# A minibinder against a flavodoxin-like protein

The target, a flavodoxin-like domain-containing protein from Pseudomonadota: MADARILVVYYSRTGTTRKVAKSLAAALHCDSEEVVETSSRSGMFGYLRSVIDARRQVPSRIVAGASDPSLYDLIVIGTPVWAWSLSSPVRAYLLANKPRLPAVAFFCTLGGAGSDQAFGQMQEVVGKRPVGCLSITARDVASEKYAPQLVTFVETLQRTLAEDRSTATSVA

The starting binder, 65 residues in three helices: REEYREELLRYLRKLINARSEEEFDKYLEDAEDFKEDVQKNGDFDDFDDDENEKLFKELEKKFEQ

Predicted complex (target, then binder):
Amino acid sequence: MADARILVVYYSRTGTTRKVAKSLAAALHCDSEEVVETSSRSGMFGYLRSVIDARRQVPSRIVAGASDPSLYDLIVIGTPVWAWSLSSPVRAYLLANKPRLPAVAFFCTLGGAGSDQAFGQMQEVVGKRPVGCLSITARDVASEKYAPQLVTFVETLQRTLAEDRSTATSVA
Amino acid sequence: REEYREELLRYLRKLINARSEEEFDKYLEDAEDFKEDVQKNGDFDDFDDDENEKLFKELEKKFEQ
Repeated sequence: MADARILVVYYSRTGTTRKVAKSLAAALHCDSEEVVETSSRSGMFGYLRSVIDARRQVPSRIVAGASDPSLYDLIVIGTPVWAWSLSSPVRAYLLANKPRLPAVAFFCTLGGAGSDQAFGQMQEVVGKRPVGCLSITARDVASEKYAPQLVTFVETLQRTLAEDRSTATSVA
Repeated sequence: REEYREELLRYLRKLINARSEEEFDKYLEDAEDFKEDVQKNGDFDDFDDDENEKLFKELEKKFEQ
């Protein structure tokens, strides 16, 4: 069977989300692409601004991505959770690409709580239900204690994509 | 300069440690006013880059344990 075409798209301010995204792309044997903002969020004021913008559901300005999501079977979208919300740059990505997104899956990294609310916001923006969701704490990323969760998530995605292909073959 | 740094750190600690979304949103309103005040003055860059980054990293280590 031909493998599903998967792309991991993510934003990362401090590298925590990027580490998970890279591990996930390696496990899925797929490409990854980082969402790039046009302005910096570095510094303590950058942190404050990031939290405020995310809670107020304000998208940021991003650089147009290199990949066309419509060329893929699944886009796996990763975000840090800021104030129970997806990050402003990921919100901007989803809004800009909504009509071209195929099946989606979500992952996030967080310090405390808010993953369910962030995933709900992402689903609302995209307008479709994700095939799977994964949340990993920043502590587990730093201690490298997330492999079992990542493996389970990868298996779920692969199973769902294989099931969809089997269904499509039956109908055809 | 020192006042802005202390005030910024105070808001960040309140937001990070808020125990509910209601408490978080209350602190957020005050923090938005502060953010706008700092941006309006244009002096924030003078005490942000190196020194604030060090303090930010120390706070991250503290709260992630």

The site centred on a target helix bearing hydrophobic Met44, Phe45, Tyr47, Leu48, Val51 and Ile52, followed by Arg55 and Arg56. Beside it lay target loops containing Arg13, Thr14, Trp82, Ala83 and Trp84. All structures and binding outcomes here were computed predictions, never measurements. Each candidate was built from, and compared with, the best design so far, called the template.

## The helical face

The first candidate, p.Asp25Tyr, greatly reduced predicted binding. Binder Asp25, on helix 2, had formed a salt bridge with target Arg55. No reliable complex was predicted with neutral, bulky tyrosine, suggesting that the charge pair mattered.

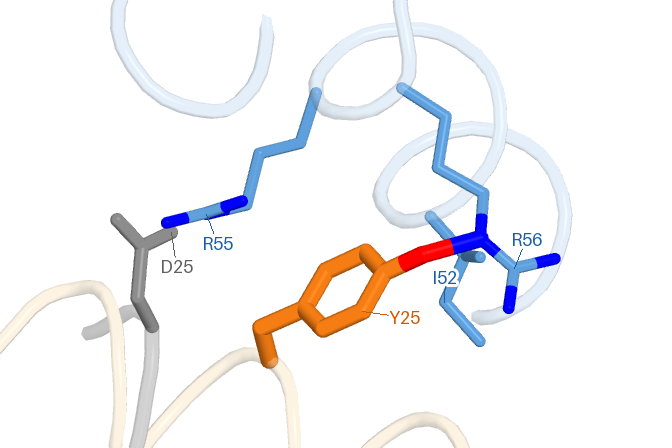
Binder p.Asp25Tyr beside target Ile52, Arg55 and Arg56, with the old side chain gray, the new one orange and target residues blue. These views use one predicted model apiece and draw its polar contacts as dashes; a bond that most other predictions lack is treated as absent in the text.

Predicted binding also fell sharply with p.Leu8Arg/p.Phe24Ala/p.Gln39Phe/p.Glu64Gly, which yielded no dependable docking arrangement. Binder Leu8 had rested against target Met44, Phe45 and Leu48, and binder Phe24 against target Val51, Arg55, Ala83 and Trp84. Charging one hydrophobic anchor and truncating another were plausible causes, though neither was tested alone.

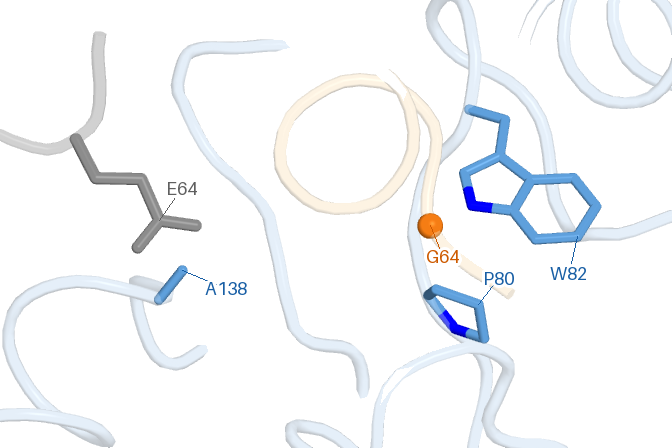
Binder p.Glu64Gly, overlaid on the earlier pose, near target Pro80, Trp82 and Ala138.

With p.Leu12Phe/p.Glu32Leu/p.Val38Thr/p.Asp48Arg, predicted binding was reduced. Binder Leu32 still met target Ile52 but could not reproduce glutamate's salt bridge to Arg56. The new Phe12 lost target Leu48, and the more polar Thr38 lost target Phe45, so both charge pairing and packing may have suffered.

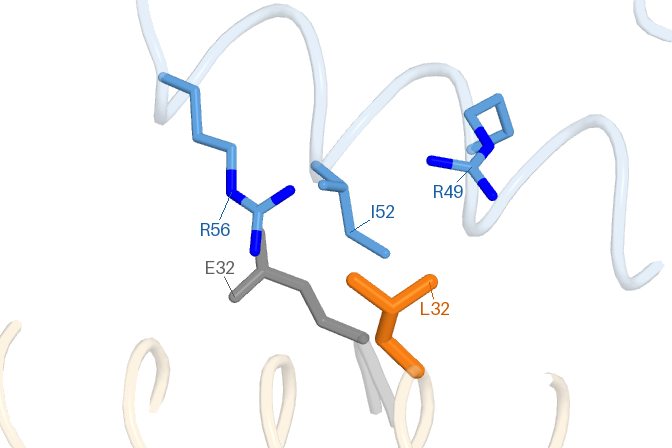
Binder p.Glu32Leu with target Arg49, Ile52 and Arg56.

## Helix 3 and the C-terminal tail

The replacement p.Phe56His improved predicted binding and gave a new template. On binder helix 3, histidine kept phenylalanine's contacts with target Met44 and Tyr47 but no longer reached Arg13. A smaller, more polar ring may have suited this spot, although the contacts alone did not explain the gain.

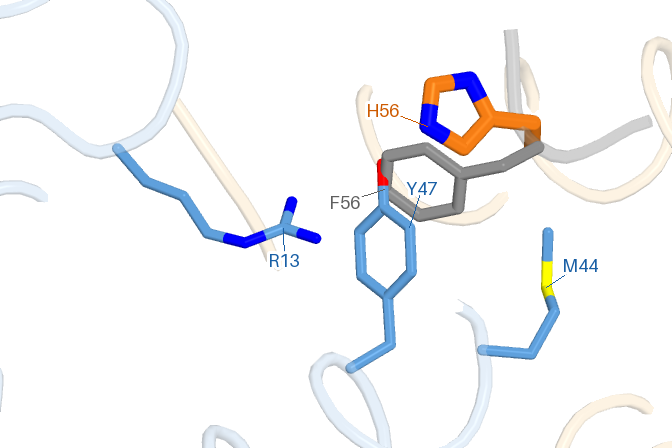
Binder p.Phe56His with target Arg13, Met44 and Tyr47.

Next, p.Ile16Val/p.Asn17Glu/p.Lys35Met/p.Glu64Gly improved predicted binding, and all four replacements entered the template. Binder Lys35 had contacted target Phe45, Arg49 and Ile52 and paired with Asp53; methionine instead lay against Phe45 and Leu48, a good match for its nonpolar chain. Binder Gly64 made a backbone hydrogen bond to target Trp82, which glutamate had only grazed. Binder positions 16 and 17 made no lasting contact. Methionine's packing and glycine's flexibility might both have helped, but their effects could not be separated.

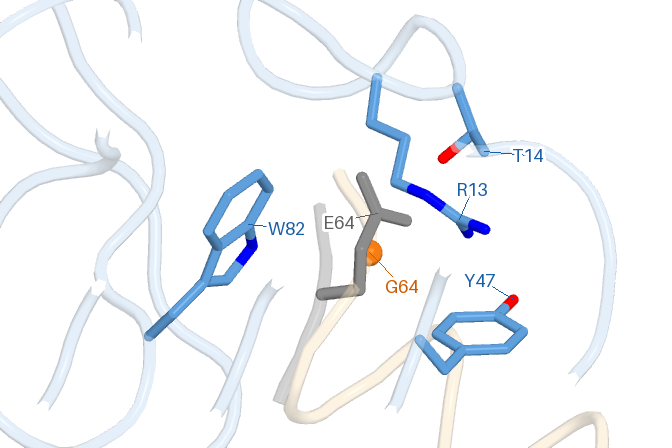
Binder p.Glu64Gly with target Arg13, Thr14, Tyr47 and Trp82.

Predicted binding was greatly reduced by p.Gln65Leu. The binder's terminal glutamine had hydrogen-bonded through its backbone to target Ser12 and residues 14 to 17, and through its side chain to target Thr109 and Leu110. Leucine contacted only target Tyr47. Without the amide, the tail apparently left this polar pocket.

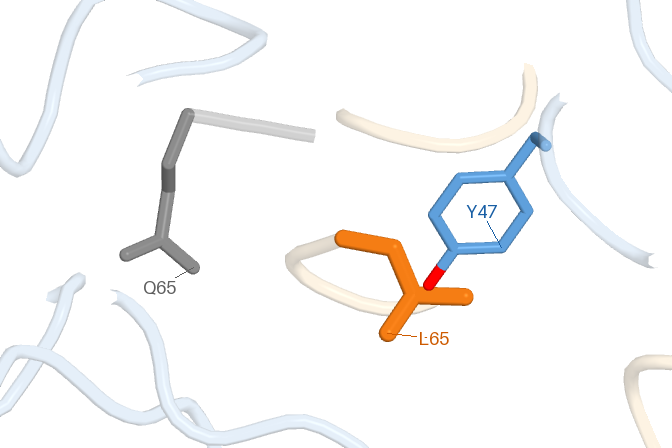
Binder p.Gln65Leu near target Tyr47, with the old binder overlaid on the new pose.

The candidate p.Asp46Tyr/p.Phe47Thr/p.His56Trp/p.Phe63Trp likewise brought a large reduction in predicted binding. In the binder's loop, Asp46 had hydrogen-bonded to the backbone of target Met44, Phe45 and Gly46, a typical way for a carboxylate to cap the start of a helix. Tyrosine lost those bonds, and binder Thr47 lost phenylalanine's hold on target Met44. The two tryptophans found target contacts, including Leu48 and Trp84, but these evidently did not compensate.

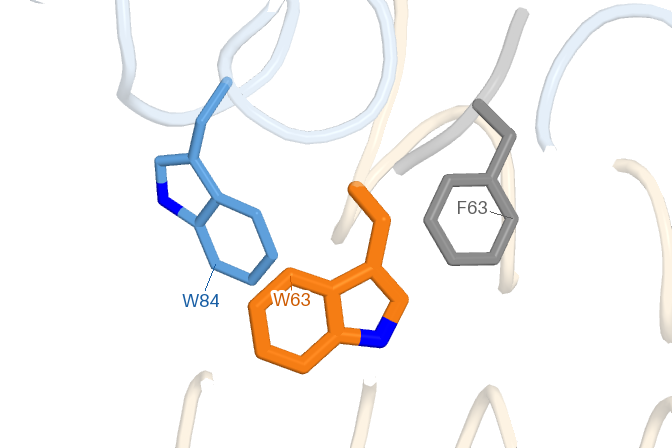
Binder p.Phe63Trp near target Trp84, with the old binder overlaid on the new pose.

For p.Glu29Asp/p.Asp49Ala/p.Leu59Ile/p.Lys61Trp, predicted binding was reduced. Binder Asp29 gained a salt bridge to target Arg56, Ala49 met target Met44, and Trp61 reached target Ala138. However, binder Ile59 and His56 both lost target Met44, and binder Glu60 lost its hydrogen bond to target Tyr47. New contacts therefore did not guarantee a better prediction.

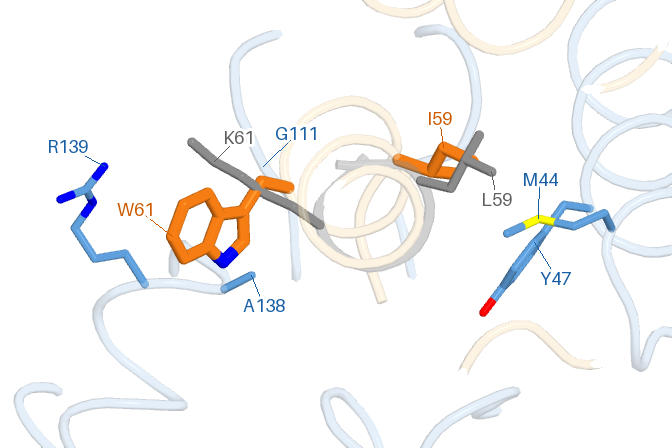
Binder p.Lys61Trp/p.Leu59Ile with target Met44, Tyr47, Gly111, Ala138 and Arg139.

## Helix 2 and the flanking loops

The combination p.Phe24Leu/p.Glu32Arg/p.Glu60Arg/p.Phe63Val reduced predicted binding. Binder Arg32 put a positive charge beside target Arg56, probably turning attraction into repulsion. Binder Leu24 only brushed target Ala83, where phenylalanine had packed broadly, and binder Arg60 lost glutamate's hydrogen bonds to target Thr14 and Tyr47. The new Val63 stayed against target Val51.

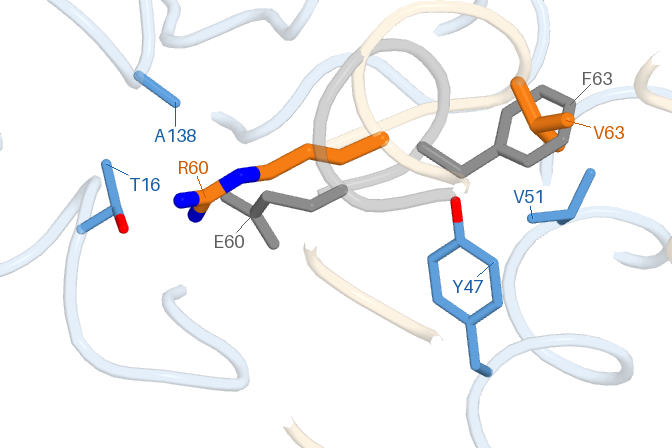
Binder p.Phe63Val/p.Glu60Arg near target Thr16, Tyr47, Val51 and Ala138, with the old binder overlaid on the new pose.

Predicted binding dropped steeply with p.Leu28Gln/p.Val38Leu/p.Phe44Tyr/p.His56Leu, and the binder shifted on the target. Binder Gln28 kept target Ile52 but lost Arg55, while binder positions 38 and 44 both let go of target Phe45. The new Leu56 touched more of the target than histidine had, so disturbed packing along helix 2 and the following loop seemed the likelier cause.

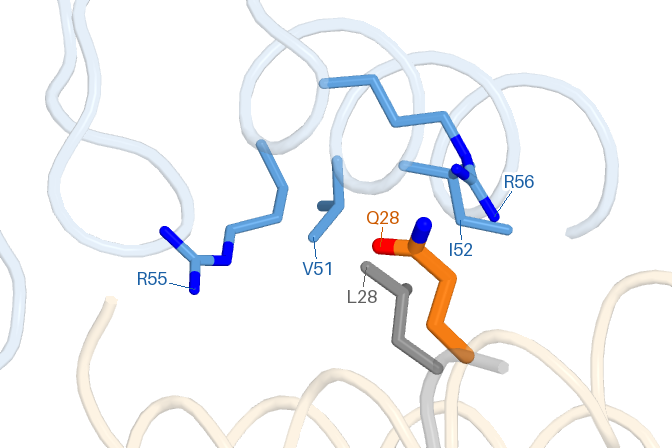
Binder p.Leu28Gln with target Val51, Ile52, Arg55 and Arg56.

With p.Glu21Gln/p.Asp43Glu/p.Asp46Ala/p.Leu59Ile, predicted binding was reduced. Binder Gln21 made a hydrogen bond to target Arg55 in place of a salt bridge, and binder Ala46 could not cap the target helix. The new Ile59 kept leucine's contacts, and binder position 43 had no stable partner. The two lost carboxylates offered the simplest explanation.

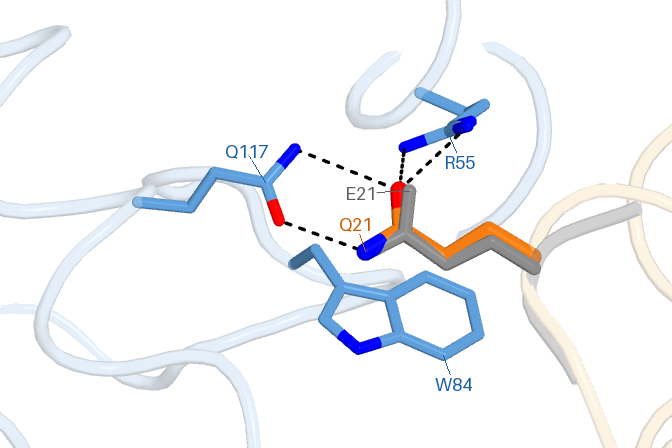
Binder p.Glu21Gln with target Arg55, Trp84 and Gln117.

## The aromatic patch beside the tail

Predicted binding was reduced by p.Gln65Phe. The binder's new ring lay against target Arg13, Tyr47, Ser50, Val51 and Trp82, but of glutamine's hydrogen bonds only a backbone bond to target Thr14 remained. This packing may explain why the loss was smaller than with leucine, yet it apparently could not replace the polar network.

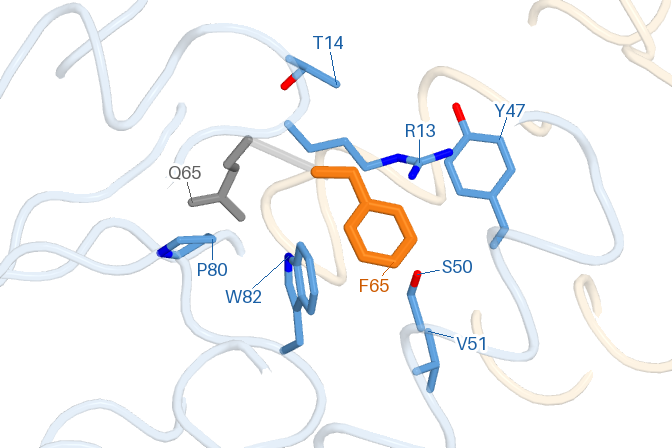
Binder p.Gln65Phe with target Arg13, Thr14, Tyr47, Val51 and Trp82.

The replacement p.Phe63Leu improved predicted binding and was carried into the template. Binder Phe63 had contacted target Val51 and bonded through its backbone to Trp82. Leucine kept Val51, added Trp84 and made a backbone hydrogen bond with target Ala83, while binder Leu59 and Lys61 gained backbone bonds to target Tyr47 and Gly112. Leucine may have let helix 3 settle better. Valine and tryptophan had also bonded to Ala83, but in candidates whose other replacements obscured their effects.

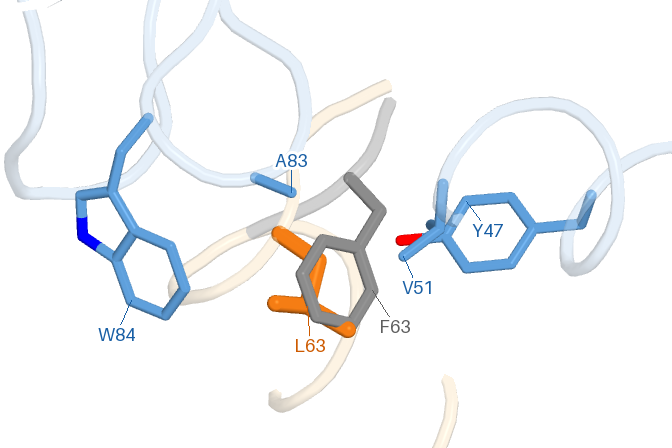
Binder p.Phe63Leu near target Tyr47, Val51, Ala83 and Trp84, with the old binder overlaid on the new pose.

## The hydrophobic centre and its edges

On binder helix 1, p.Leu8Phe greatly reduced predicted binding. Phenylalanine touched the same target residues as leucine: Met44, Phe45 and Leu48. Elsewhere, binder Leu12, Phe24 and Ala31 lost target Tyr47, Arg55 and Leu48, respectively. The larger ring may have pushed its neighbours out of place.

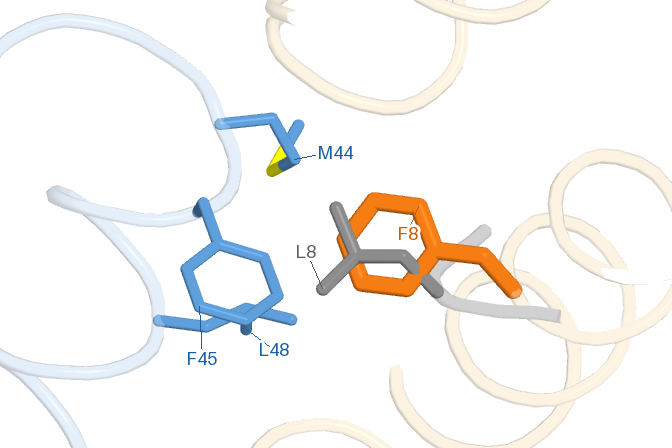
Binder p.Leu8Phe with target Met44, Phe45 and Leu48.

A large reduction in predicted binding also followed p.Phe24Gln/p.Glu29Arg/p.Met35Ile/p.Phe44Tyr, and no trustworthy complex emerged. Binder Phe24 had lain against target Arg55 and Trp84, while binder Met35 and Phe44 had covered target Phe45. Disturbing both patches and adding a positive charge near target Arg56 could each have contributed.

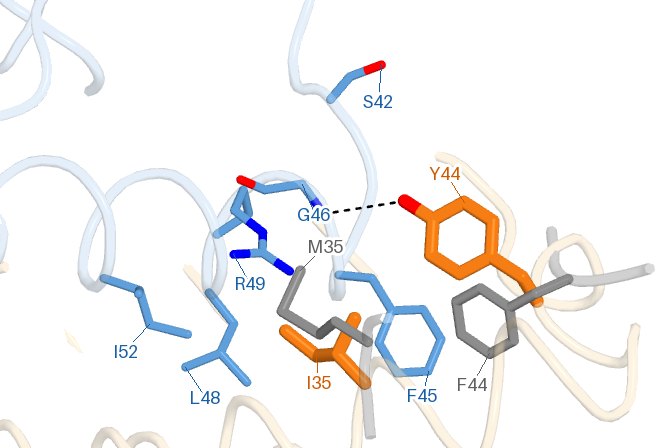
Binder p.Met35Ile/p.Phe44Tyr with target Phe45, Leu48, Arg49 and Ile52.

The candidate p.Leu15Ser/p.Glu21Ser/p.Asp46Phe/p.Asp48Glu greatly reduced predicted binding. Binder Ser21 lost the salt bridge to target Arg55, and binder Phe46 lost the helix cap. Positions 15 and 48 of the binder had been only marginal contacts, but its Leu8 also came away from the target. Once again, removing the carboxylates at 21 and 46 accompanied a poorer prediction.

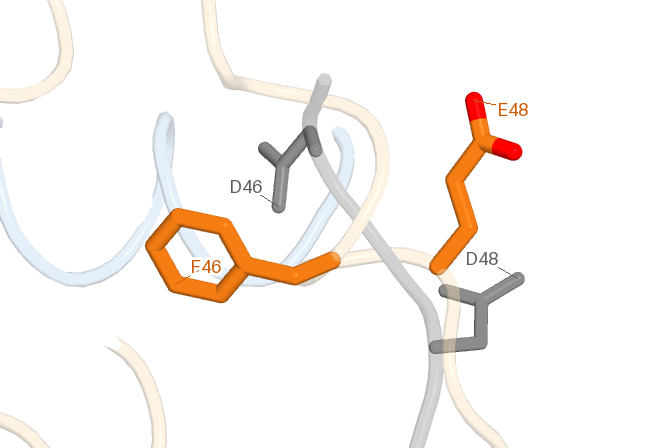
Binder p.Asp46Phe/p.Asp48Glu, with the old binder overlaid on the new pose and no target residue near enough to draw.

Predicted binding was reduced with p.Leu8Ile/p.Leu15Phe/p.Asp49Met/p.Gln65Arg. Binder Ile8 retained leucine's partners, Phe15 reached target Leu48 and Val51, and Met49 added target Gly43 and Tyr47. Binder Arg65, however, merely leaned on target Thr14, where glutamine in this template had hydrogen-bonded to Thr14 and Thr16. That loss echoed the earlier results at this position, although it was not isolated here.

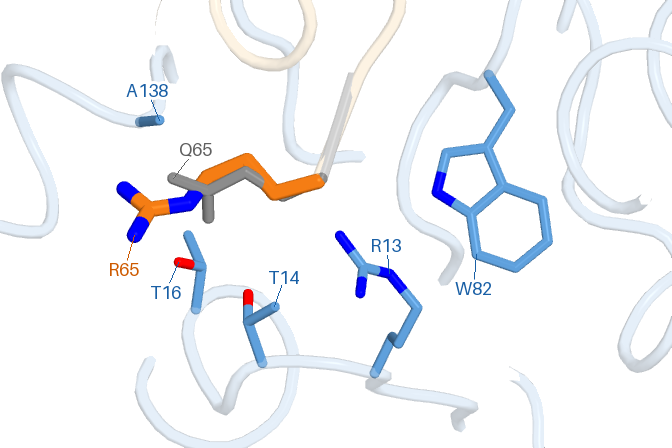
Binder p.Gln65Arg with target Arg13, Thr14, Thr16 and Trp82.

The replacement p.Ala31Val reduced predicted binding. Binder Ala31, on helix 2, had sat against target Leu48, whereas the larger valine scarcely reached it, and binder Leu8 lost target Met44 and Leu48. The branched side chain probably disturbed a closely fitted patch.

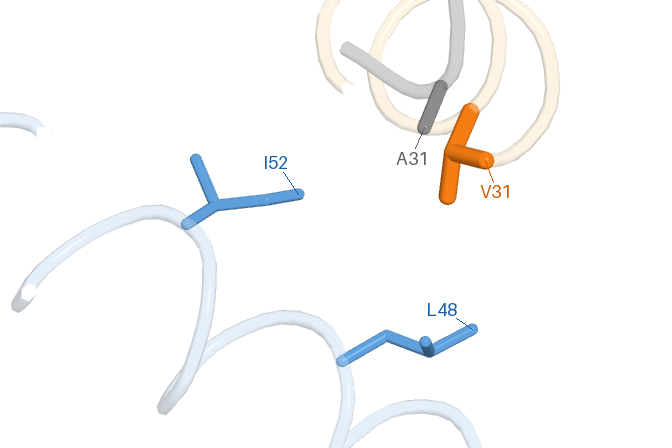
Binder p.Ala31Val with target Leu48 and Ile52.

## The whole interface

The best design carried p.Ile16Val/p.Asn17Glu/p.Lys35Met/p.Phe56His/p.Phe63Leu/p.Glu64Gly. Its predicted binding was greatly improved over the start, and its interface was modelled with confidence.

Its sequence was: REEYREELLRYLRKLVEARSEEEFDKYLEDAEDFMEDVQKNGDFDDFDDDENEKLHKELEKKLGQ

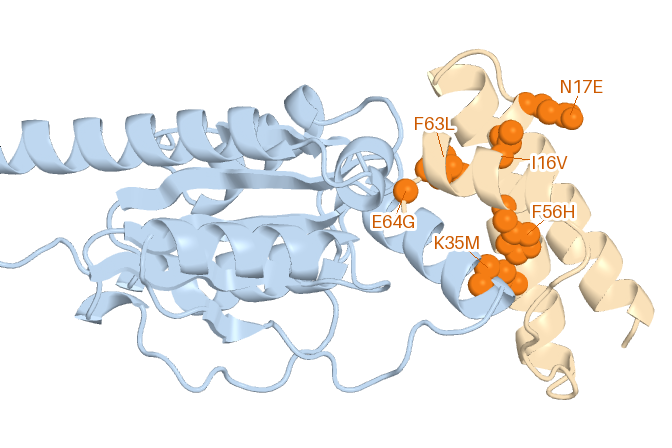
The final complex, with the target pale blue, the binder pale orange and side chains that differ from the start as orange spheres.

The predictions favored a closely fitted hydrophobic cover for target Met44, Phe45, Leu48 and Ile52, supplied by binder Leu8, Leu12, Leu28, Ala31, Met35, Val38, Phe44 and Phe47. Binder Phe24 and Leu63 packed against target Trp84, and histidine was preferred to phenylalanine at binder position 56.

Around this centre, they favored acidic binder residues: Glu21 and Asp25 for target Arg55, Glu32 for target Arg56, and Asp46 to cap the target helix. The binder's tail did best with Gly64 followed by Gln65, hydrogen-bonding near target Thr14 and Thr16.

Single replacements argued against extra bulk at binder positions 8 and 31, tyrosine at 25 and a hydrophobic residue at 65. Combined replacements suggested, less firmly, avoiding positive charge near the target arginines and any loss of binder Phe24 or Asp46.